# Designing a nanobody against a Flavobacterium GIY-YIG domain-containing protein

Target, a GIY-YIG domain-containing protein from Flavobacterium: MKFYYVYILRCFDGTFYTGITNNVEARLNQHNAGLNPESYTYTRRPVNLEYIQEFTDPAQAIAFEKKFKKWSKAKKEALIKNDFDAIQALAECRNASHSKYKP

Starting nanobody, numbered sequentially along the chain: EVQLLESGGGLVQPGGSLRLSCAASGRTSSIPRTGWFRQAPGKGREFVATITVIFGITYYGDSVKGRFTISRDNSKNTAYLQMNSLRAEDTAVYYCAASDSPRGPFRRESTADYWGQGTQVTVSS

Predicted structure:
Amino acid sequence: MKFYYVYILRCFDGTFYTGITNNVEARLNQHNAGLNPESYTYTRRPVNLEYIQEFTDPAQAIAFEKKFKKWSKAKKEALIKNDFDAIQALAECRNASHSKYKP
Amino acid sequence: EVQLLESGGGLVQPGGSLRLSCAASGRTSSIPRTGWFRQAPGKGREFVATITVIFGITYYGDSVKGRFTISRDNSKNTAYLQMNSLRAEDTAVYYCAASDSPRGPFRRESTADYWGQGTQVTVSS
């Protein structure tokens, strides 16, 4: 059984980076080692792992990463704190086209 | 106090279909993860399927993948298990389970915070 992970890093400047990988520990080390000068995280090191979501279906992981990258900073902060009521409230306020029947 | 109520069980012929429901009550906020486990006579509880509330992420046991579909209606705080192509080995008591933890896989009974009382599914000719 293979696992896939979508993760959130908090950068030194307080911004968030979202990525997908099959090995979070190795990828976090690569970010902090500065192995890719083109990466958003390169100039914003050190970065800290704030959230991981596990998948067994790679198609679900890819779809989740795409949707999650579009989330606001406020929604990502709420997710990190496990504040699902705040996530729902922020979605209802902000995304009418995406939230016709948000609980 | 959170309560989980399963419904939709019954007797069905091999190759048939059933749809189970699990309605949660006792709180207004959604439970982050909901799913089903099953227990055949003389066996331990087996993971069947789970779904997350925030993103609708699904996980399936190998024995049911491709035949069962889990879904959720967040407005009703209810999860559904569509069981197709049923076989004799699917005969079991199906328990709804839920977890307040939003992280990690919900595939082991030890991670469940809430349990329903179970609904019997019997696949017999």
């Amino acid at each position: 059984m293979k696992f896939y992970y979508v993760y959130i890093l908090r950068c030194f400047d307080g911004t968030f980076y979202t990525g997908i990988t099959n090995n979070v520990e190795a990828r976090l080390n690569q970010h902090n080692a500065g192995l890719n000068p083109e990466s958003y995280t390169y100039t914003r090191r050190p970065v800290n792992l704030e959230y991981i979501q596990e998948f067994t279906d790679p198609a679900q992981a890819i779809a989740f990463e795409k949707k999650f990258k579009k989330w606001s900073k406020a929604k990502k902060e709420a997710l990190i704190k496990n504040d699902f009521d705040a996530i729902q409230a922020l979605a209802e306020c902000r995304n009418a086209s995406h939230s016709k029947y948000k609980p | 106090e959170v309560q989980l109520l399963e419904s939709g069980g019954g007797l069905v012929q091999p190759g048939g279909s059933l749809r189970l429901s699990c309605a949660a009550s006792g709180r207004t906020s959604s439970i982050p993860r909901t799913g089903w486990f099953r227990q055949a006579p003389g066996k331990g509880r087996e993971f069947v399927a789970t779904i997350t509330v925030i993103f609708g992420i699904t996980y399936y046991g190998d024995s049911v993948k491709g035949r069962f579909t889990i879904s959720r209606d967040n407005s009703k705080n209810t999860a559904y298990l569509q069981m197709n192509s049923l076989r004799a080995e699917d005969t079991a008591v199906y328990y709804c389970a839920a977890s307040d933890s939003p992280r990690g896989p919900f595939r082991r009974e030890s991670t469940a915070d809430y349990w329903g009382q179970g609904t019997q599914v019997t696949v017999s000719s």

All structures and outcomes here are computed predictions rather than experimental results.

1. Q: Does Ile57Leu+Pro105Arg in the binder make its predicted association with the target less stable? A: Yes, modelled association becomes less stable. The variant reshapes a hydrophobic side chain in CDR2 and replaces a rigid CDR3 proline with a flexible, charged residue. Neither design has a reliable placement on the target, so contacts cannot explain the loss. The starting design remains the parent, the best so far.

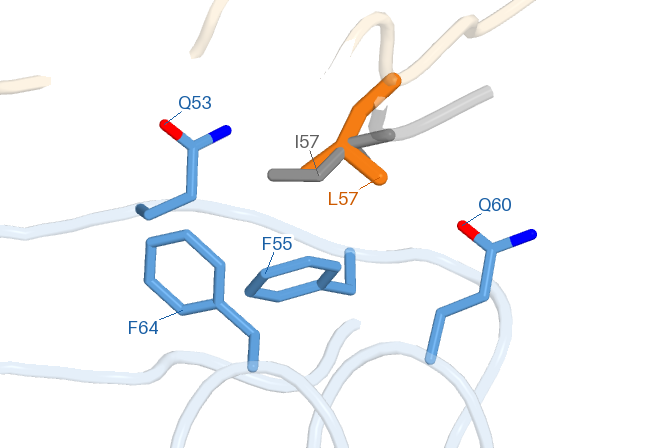
Ile57Leu is shown with the old side chain in gray, the new one in orange, and target Gln53, Phe55, Gln60 and Phe64 in blue. The close-ups each come from a single predicted structure, whose polar contacts are dashed; a bond that most other predictions lack is treated as absent in the text.

2. Q: What happens to predicted affinity when Ser29Asn+Gly56Asn is introduced? A: It holds roughly steady. These substitutions add polar amides to CDR1 and CDR2, but how the binder sits is still uncertain, and the parent is kept.

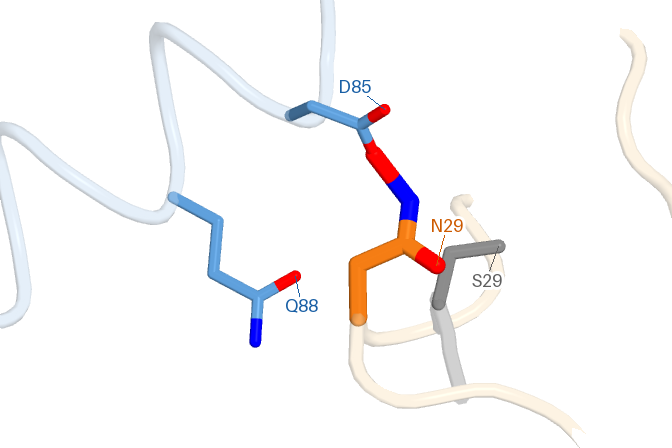
Ser29Asn is shown with target Asp85 and Gln88.

3. Q: Would Thr58Pro+Pro105Ser tighten or loosen the modelled grip? A: Loosen it. Proline restricts the backbone, so this pair may stiffen CDR2 while freeing CDR3. Without a dependable pose the cause stays open, and neither substitution is kept.

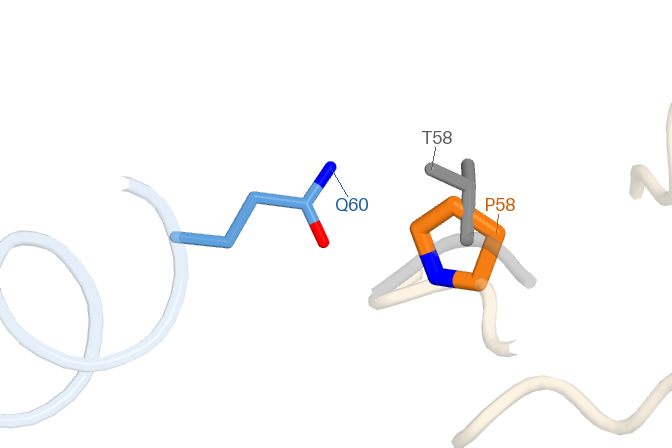
Thr58Pro is shown with target Gln60.

4. Q: Should I expect Ile54Val+Thr58Pro to leave binding intact, or change it? A: Expect it to stay about the same. Valine shortens a CDR2 side chain by one carbon, and the pose remains unresolved. Thr58Pro has now appeared with two different outcomes, a warning against blaming one member of a pair. The parent stays.

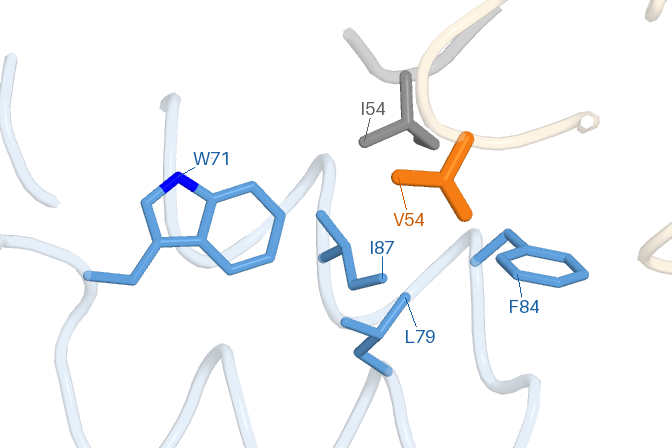
Ile54Val is shown with target Trp71, Leu79, Phe84 and Ile87.

5. Q: Does Phe55Ile+Ile57Phe make the computed association less stable? A: Yes, it is predicted to be less stable. An aromatic and a branched side chain trade places in CDR2. Composition is unchanged, so their arrangement presumably matters, though no trustworthy contacts show how. The variant is dropped.

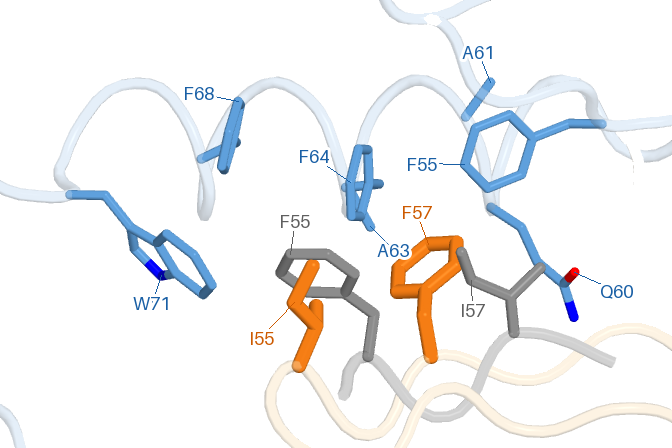
Phe55Ile+Ile57Phe is shown with target residues including Phe55, Phe64, Phe68 and Trp71.

6. Q: What happens to predicted affinity with Pro102Asn+Pro105Ser? A: It rises, and a well-defined pose emerges. In CDR3, Asn102 rests against target Tyr51, forms a backbone-to-backbone hydrogen bond with target Ile52, and hydrogen bonds to the target's Asn82 and Leu79 backbone. Binder Ser105 hydrogen bonds to target Glu54. Proline lacks a backbone NH, so replacing it may help the loop pair with the target's strand, although neither substitution is tested alone. This variant becomes the parent.

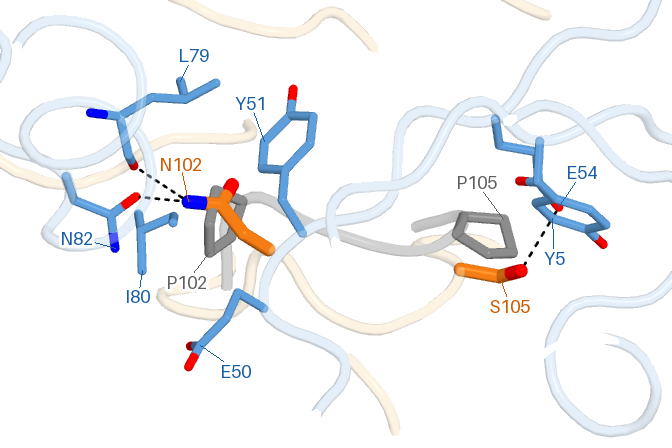
Pro102Asn+Pro105Ser is shown with target Tyr51, Glu54, Leu79 and Asn82, with the old binder laid onto the new pose.

7. Q: Would Asn102Pro+Arg103Phe tighten or loosen the predicted grip? A: Loosen it greatly. The binder no longer has a clear placement. Restoring proline removes the residue behind the new hydrogen-bond network, and phenylalanine cannot reproduce the salt bridge from binder Arg103 to target Glu50. Either loss could contribute, and the parent stands.

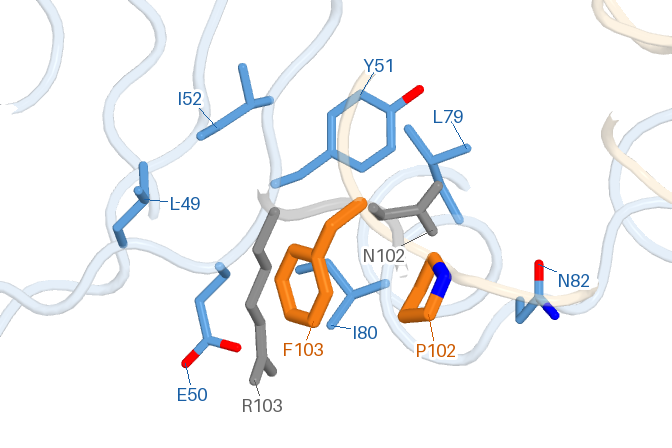
Asn102Pro+Arg103Phe is shown with target Glu50, Tyr51, Ile52 and Asn82.

8. Q: Should I expect Ser30Met+Arg103Tyr to leave binding intact, or change it? A: Expect a change for the worse. In the parent, Ser30 of CDR1 touches target Asn82 and Arg103 pairs with target Glu50, whereas the variant's pose is uncertain. A bulky ring may fit poorly at binder position 103, but both aromatic substitutions there come with a second change. The parent is retained.

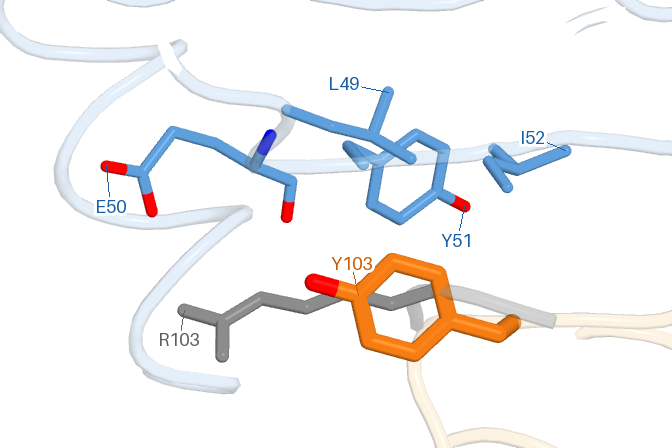
Arg103Tyr is shown with target Leu49, Glu50, Tyr51 and Ile52.

9. Q: Does Thr52Asn+Arg103Thr make the modelled association less stable? A: No, it is predicted to become far more stable. In CDR2, Thr52 only grazes target Gln53, while the longer Asn52 lies against it and hydrogen bonds to both it and target Tyr51. Binder Thr103 gives up the salt bridge but contacts target Leu49 and Glu50, so that charge pair appears dispensable. Elsewhere, binder Asn102 gains a hydrogen bond to the target's Ile80 backbone, the binder's Phe106 backbone gains one to target Glu54, and binder Ile54 loses touch with target Ile87. Compact polar side chains may suit this strand, though the credit cannot be divided. Both substitutions enter the parent.

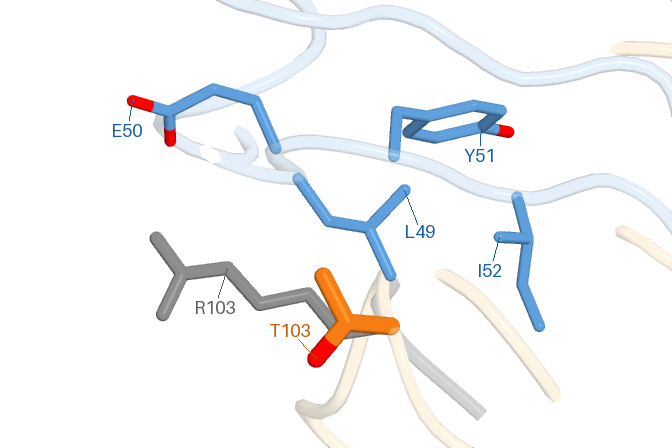
Arg103Thr is shown with target Leu49, Glu50, Tyr51 and Ile52.

10. Q: What happens to computed affinity when Arg33Leu+Asn102Phe is introduced? A: It falls sharply, and the pose becomes unreliable. In the parent, Arg33 of CDR1 and Asn102 both hydrogen bond to the target's Ile52 backbone, and Asn102 also bonds to target Leu79, Ile80 and Asn82. Hydrophobic side chains cannot supply such bonds, which may explain the loss. Neither substitution is kept.

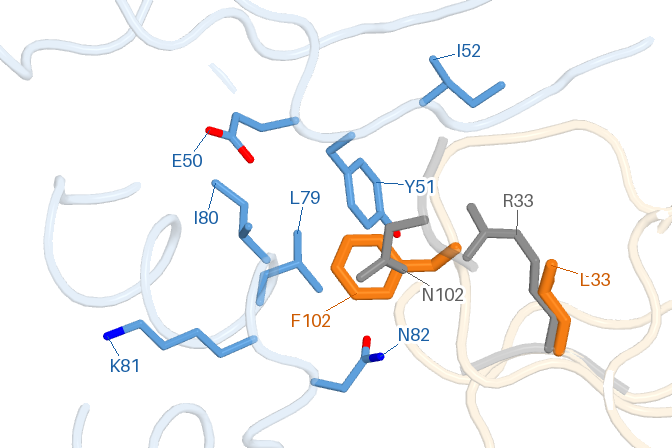
Arg33Leu+Asn102Phe is laid onto the parent's pose, with target Tyr51, Ile52, Leu79, Ile80 and Asn82.

11. Q: Would Ser30Lys+Tyr59Ile tighten or loosen the modelled grip? A: Tighten it. Binder Lys30 keeps the contact with target Asn82 and adds a backbone hydrogen bond to it. In CDR2, Ile59 still touches target Glu54 and Thr56, but lacks tyrosine's contact with target Phe3 and hydrogen bond to Glu54. Binder Arg107 now nestles against that glutamate, while binder Phe106 loses its bond to it and Asn52 sits less snugly on target Gln53. With gains and losses mixed, the contacts single out no cause. This variant becomes the parent.

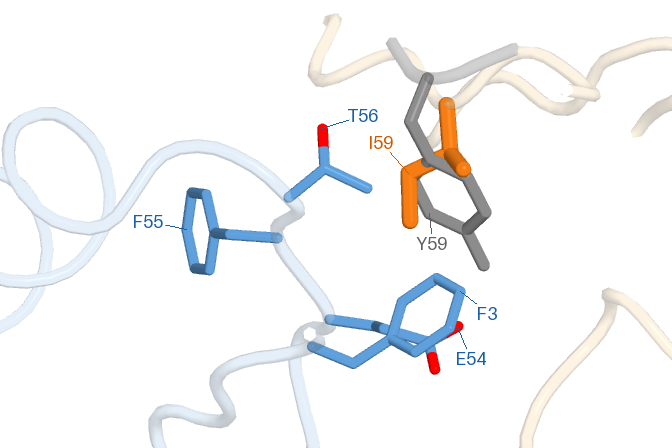
Tyr59Ile is shown with target Phe3, Glu54, Phe55 and Thr56.

12. Q: Should I expect Phe55Tyr+Arg107Lys to leave binding intact, or change it? A: Expect a large change for the worse. Binder Phe55 sits among target Tyr51, Phe64, Trp71 and Leu79; tyrosine loses Tyr51 and Leu79 and meets target Phe68 instead. Binder Lys107 still touches target Phe3 but loses arginine's contact and salt bridge with target Glu54. Binder Asn52 settles back against target Gln53 but loses its hydrogen bond to Tyr51. A hydroxyl may be unwelcome in this hydrophobic patch, and lysine may lack arginine's reach. The parent stays.

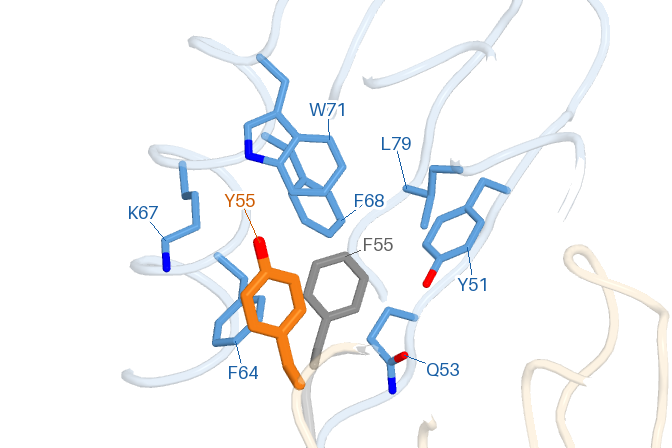
Phe55Tyr is shown with target Tyr51, Phe64, Phe68, Trp71 and Leu79.

13. Q: Does Val53Ile+Ser105Met make the predicted association less stable? A: No, computed stability is about the same. Either side chain at binder position 53 touches target Phe84. Binder Met105 trades serine's hydrogen bond to target Glu54 for contact with target Tyr5, and binder Lys30 now reaches Phe84. The new contacts may offset the lost bond, and the parent is kept.

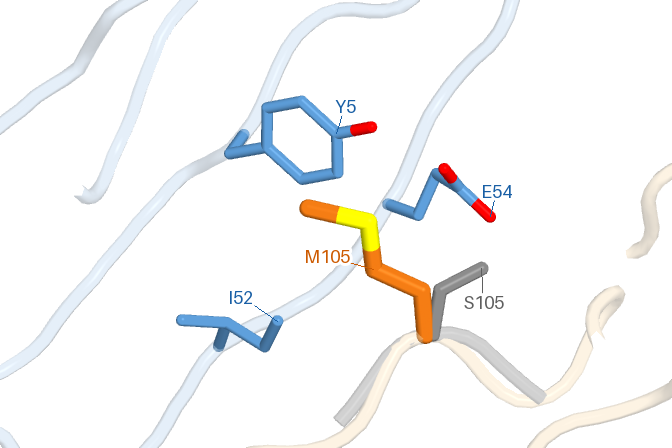
Ser105Met is shown with target Tyr5, Ile52 and Glu54.

14. Q: What happens to predicted affinity with Ile57Phe+Asp100Ser? A: It holds about steady. Binder Phe57 retains isoleucine's contacts with target Gln53, Phe55 and Phe64 and adds Gln60. Binder position 100, in CDR3, hydrogen bonds to target Asn82 through its backbone, which probably explains why serine can stand in for aspartate. The parent is unchanged.

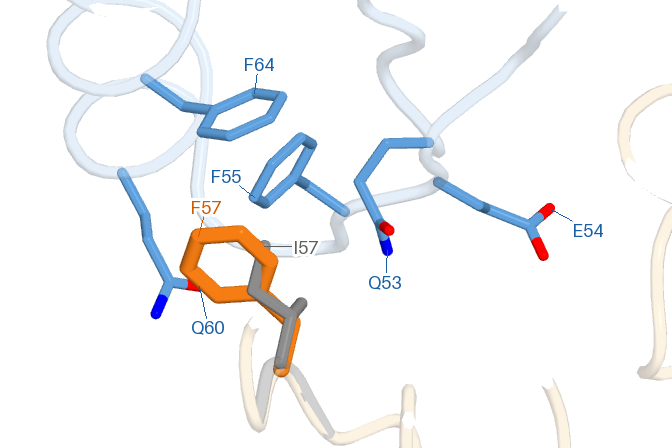
Ile57Phe is shown with target Gln53, Phe55, Gln60 and Phe64.

15. Q: Would Ile54Val+Ile59Pro tighten or loosen the computed grip? A: Loosen it. Binder Val54 keeps target Leu79 and Phe84 and adds Ile87, while Pro59 keeps target Glu54 but loses Thr56. Binder Phe55 gains target Phe68, but Arg33 loses its hydrogen bond to the target's Ile52 backbone. Proline may distort the end of CDR2, though valine's part cannot be separated. The variant is set aside.

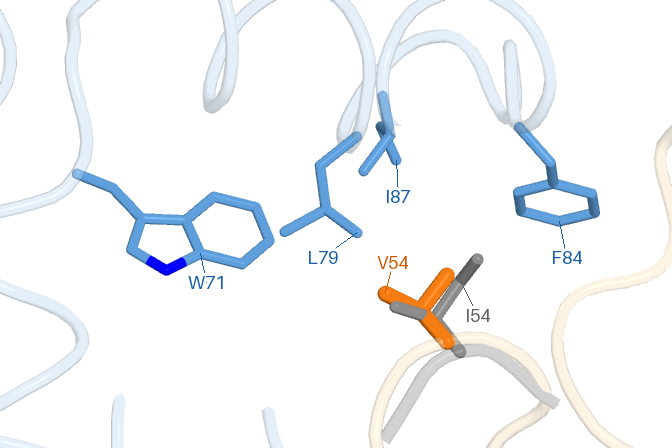
Ile54Val is shown with target Trp71, Leu79, Phe84 and Ile87.

16. Q: Should I expect Phe55Tyr+Asn102Phe to leave binding intact, or change it? A: Expect it to become much worse, with no dependable pose. The pair adds a hydroxyl where binder Phe55 meets hydrophobic residues, and a nonpolar ring where Asn102 hydrogen bonds to target Ile52, Ile80 and Asn82. Both mismatches are plausible causes, and the parent is retained.

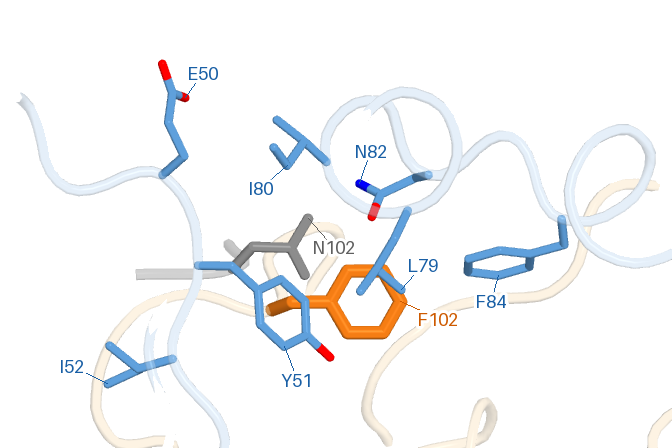
Asn102Phe is laid onto the parent's pose, with target Tyr51, Ile52, Ile80 and Asn82.

The best design overall is variant 11, which carries Ser30Lys+Thr52Asn+Tyr59Ile+Pro102Asn+Arg103Thr+Pro105Ser and is predicted to bind far better than the start.

Its sequence: EVQLLESGGGLVQPGGSLRLSCAASGRTSKIPRTGWFRQAPGKGREFVATINVIFGITIYGDSVKGRFTISRDNSKNTAYLQMNSLRAEDTAVYYCAASDSNTGSFRRESTADYWGQGTQVTVSS

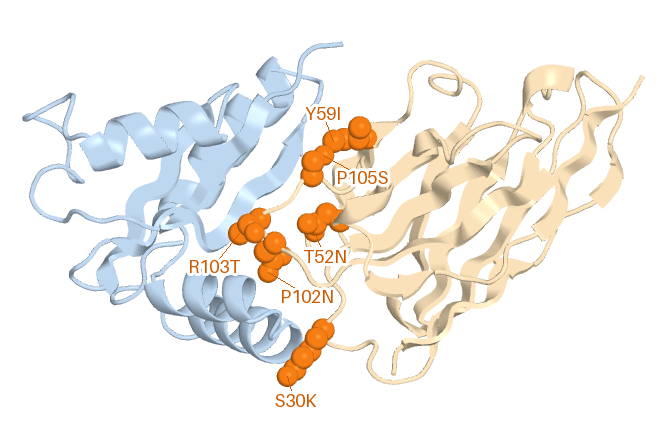
The final complex is shown with the target in pale blue, the binder in pale orange, and side chains that differ from the start as orange spheres.

The predictions favor a binder that meets the target's Leu49 to Phe55 strand with hydrogen bonds. Binder Asn102 links that strand to target Ile80 and Asn82, supported by binder Arg33, Asn52 and a compact Thr103. Binder Arg107 supplies a salt bridge to target Glu54, and the backbones of binder positions 30 and 100 hold target Asn82.

They also favor a hydrophobic CDR2 face: Phe55 among target Tyr51, Phe64, Trp71 and Leu79, flanked by binder Val53, Ile54, Ile57 and Ile59. Binder positions 53, 57, 100 and 105 appear to tolerate some variation. The predictions argue against proline or phenylalanine at 102, aromatic rings at 103, tyrosine or isoleucine at 55, leucine at 33, proline at 59 and lysine at 107, with the caution that each of these is seen only alongside a second substitution.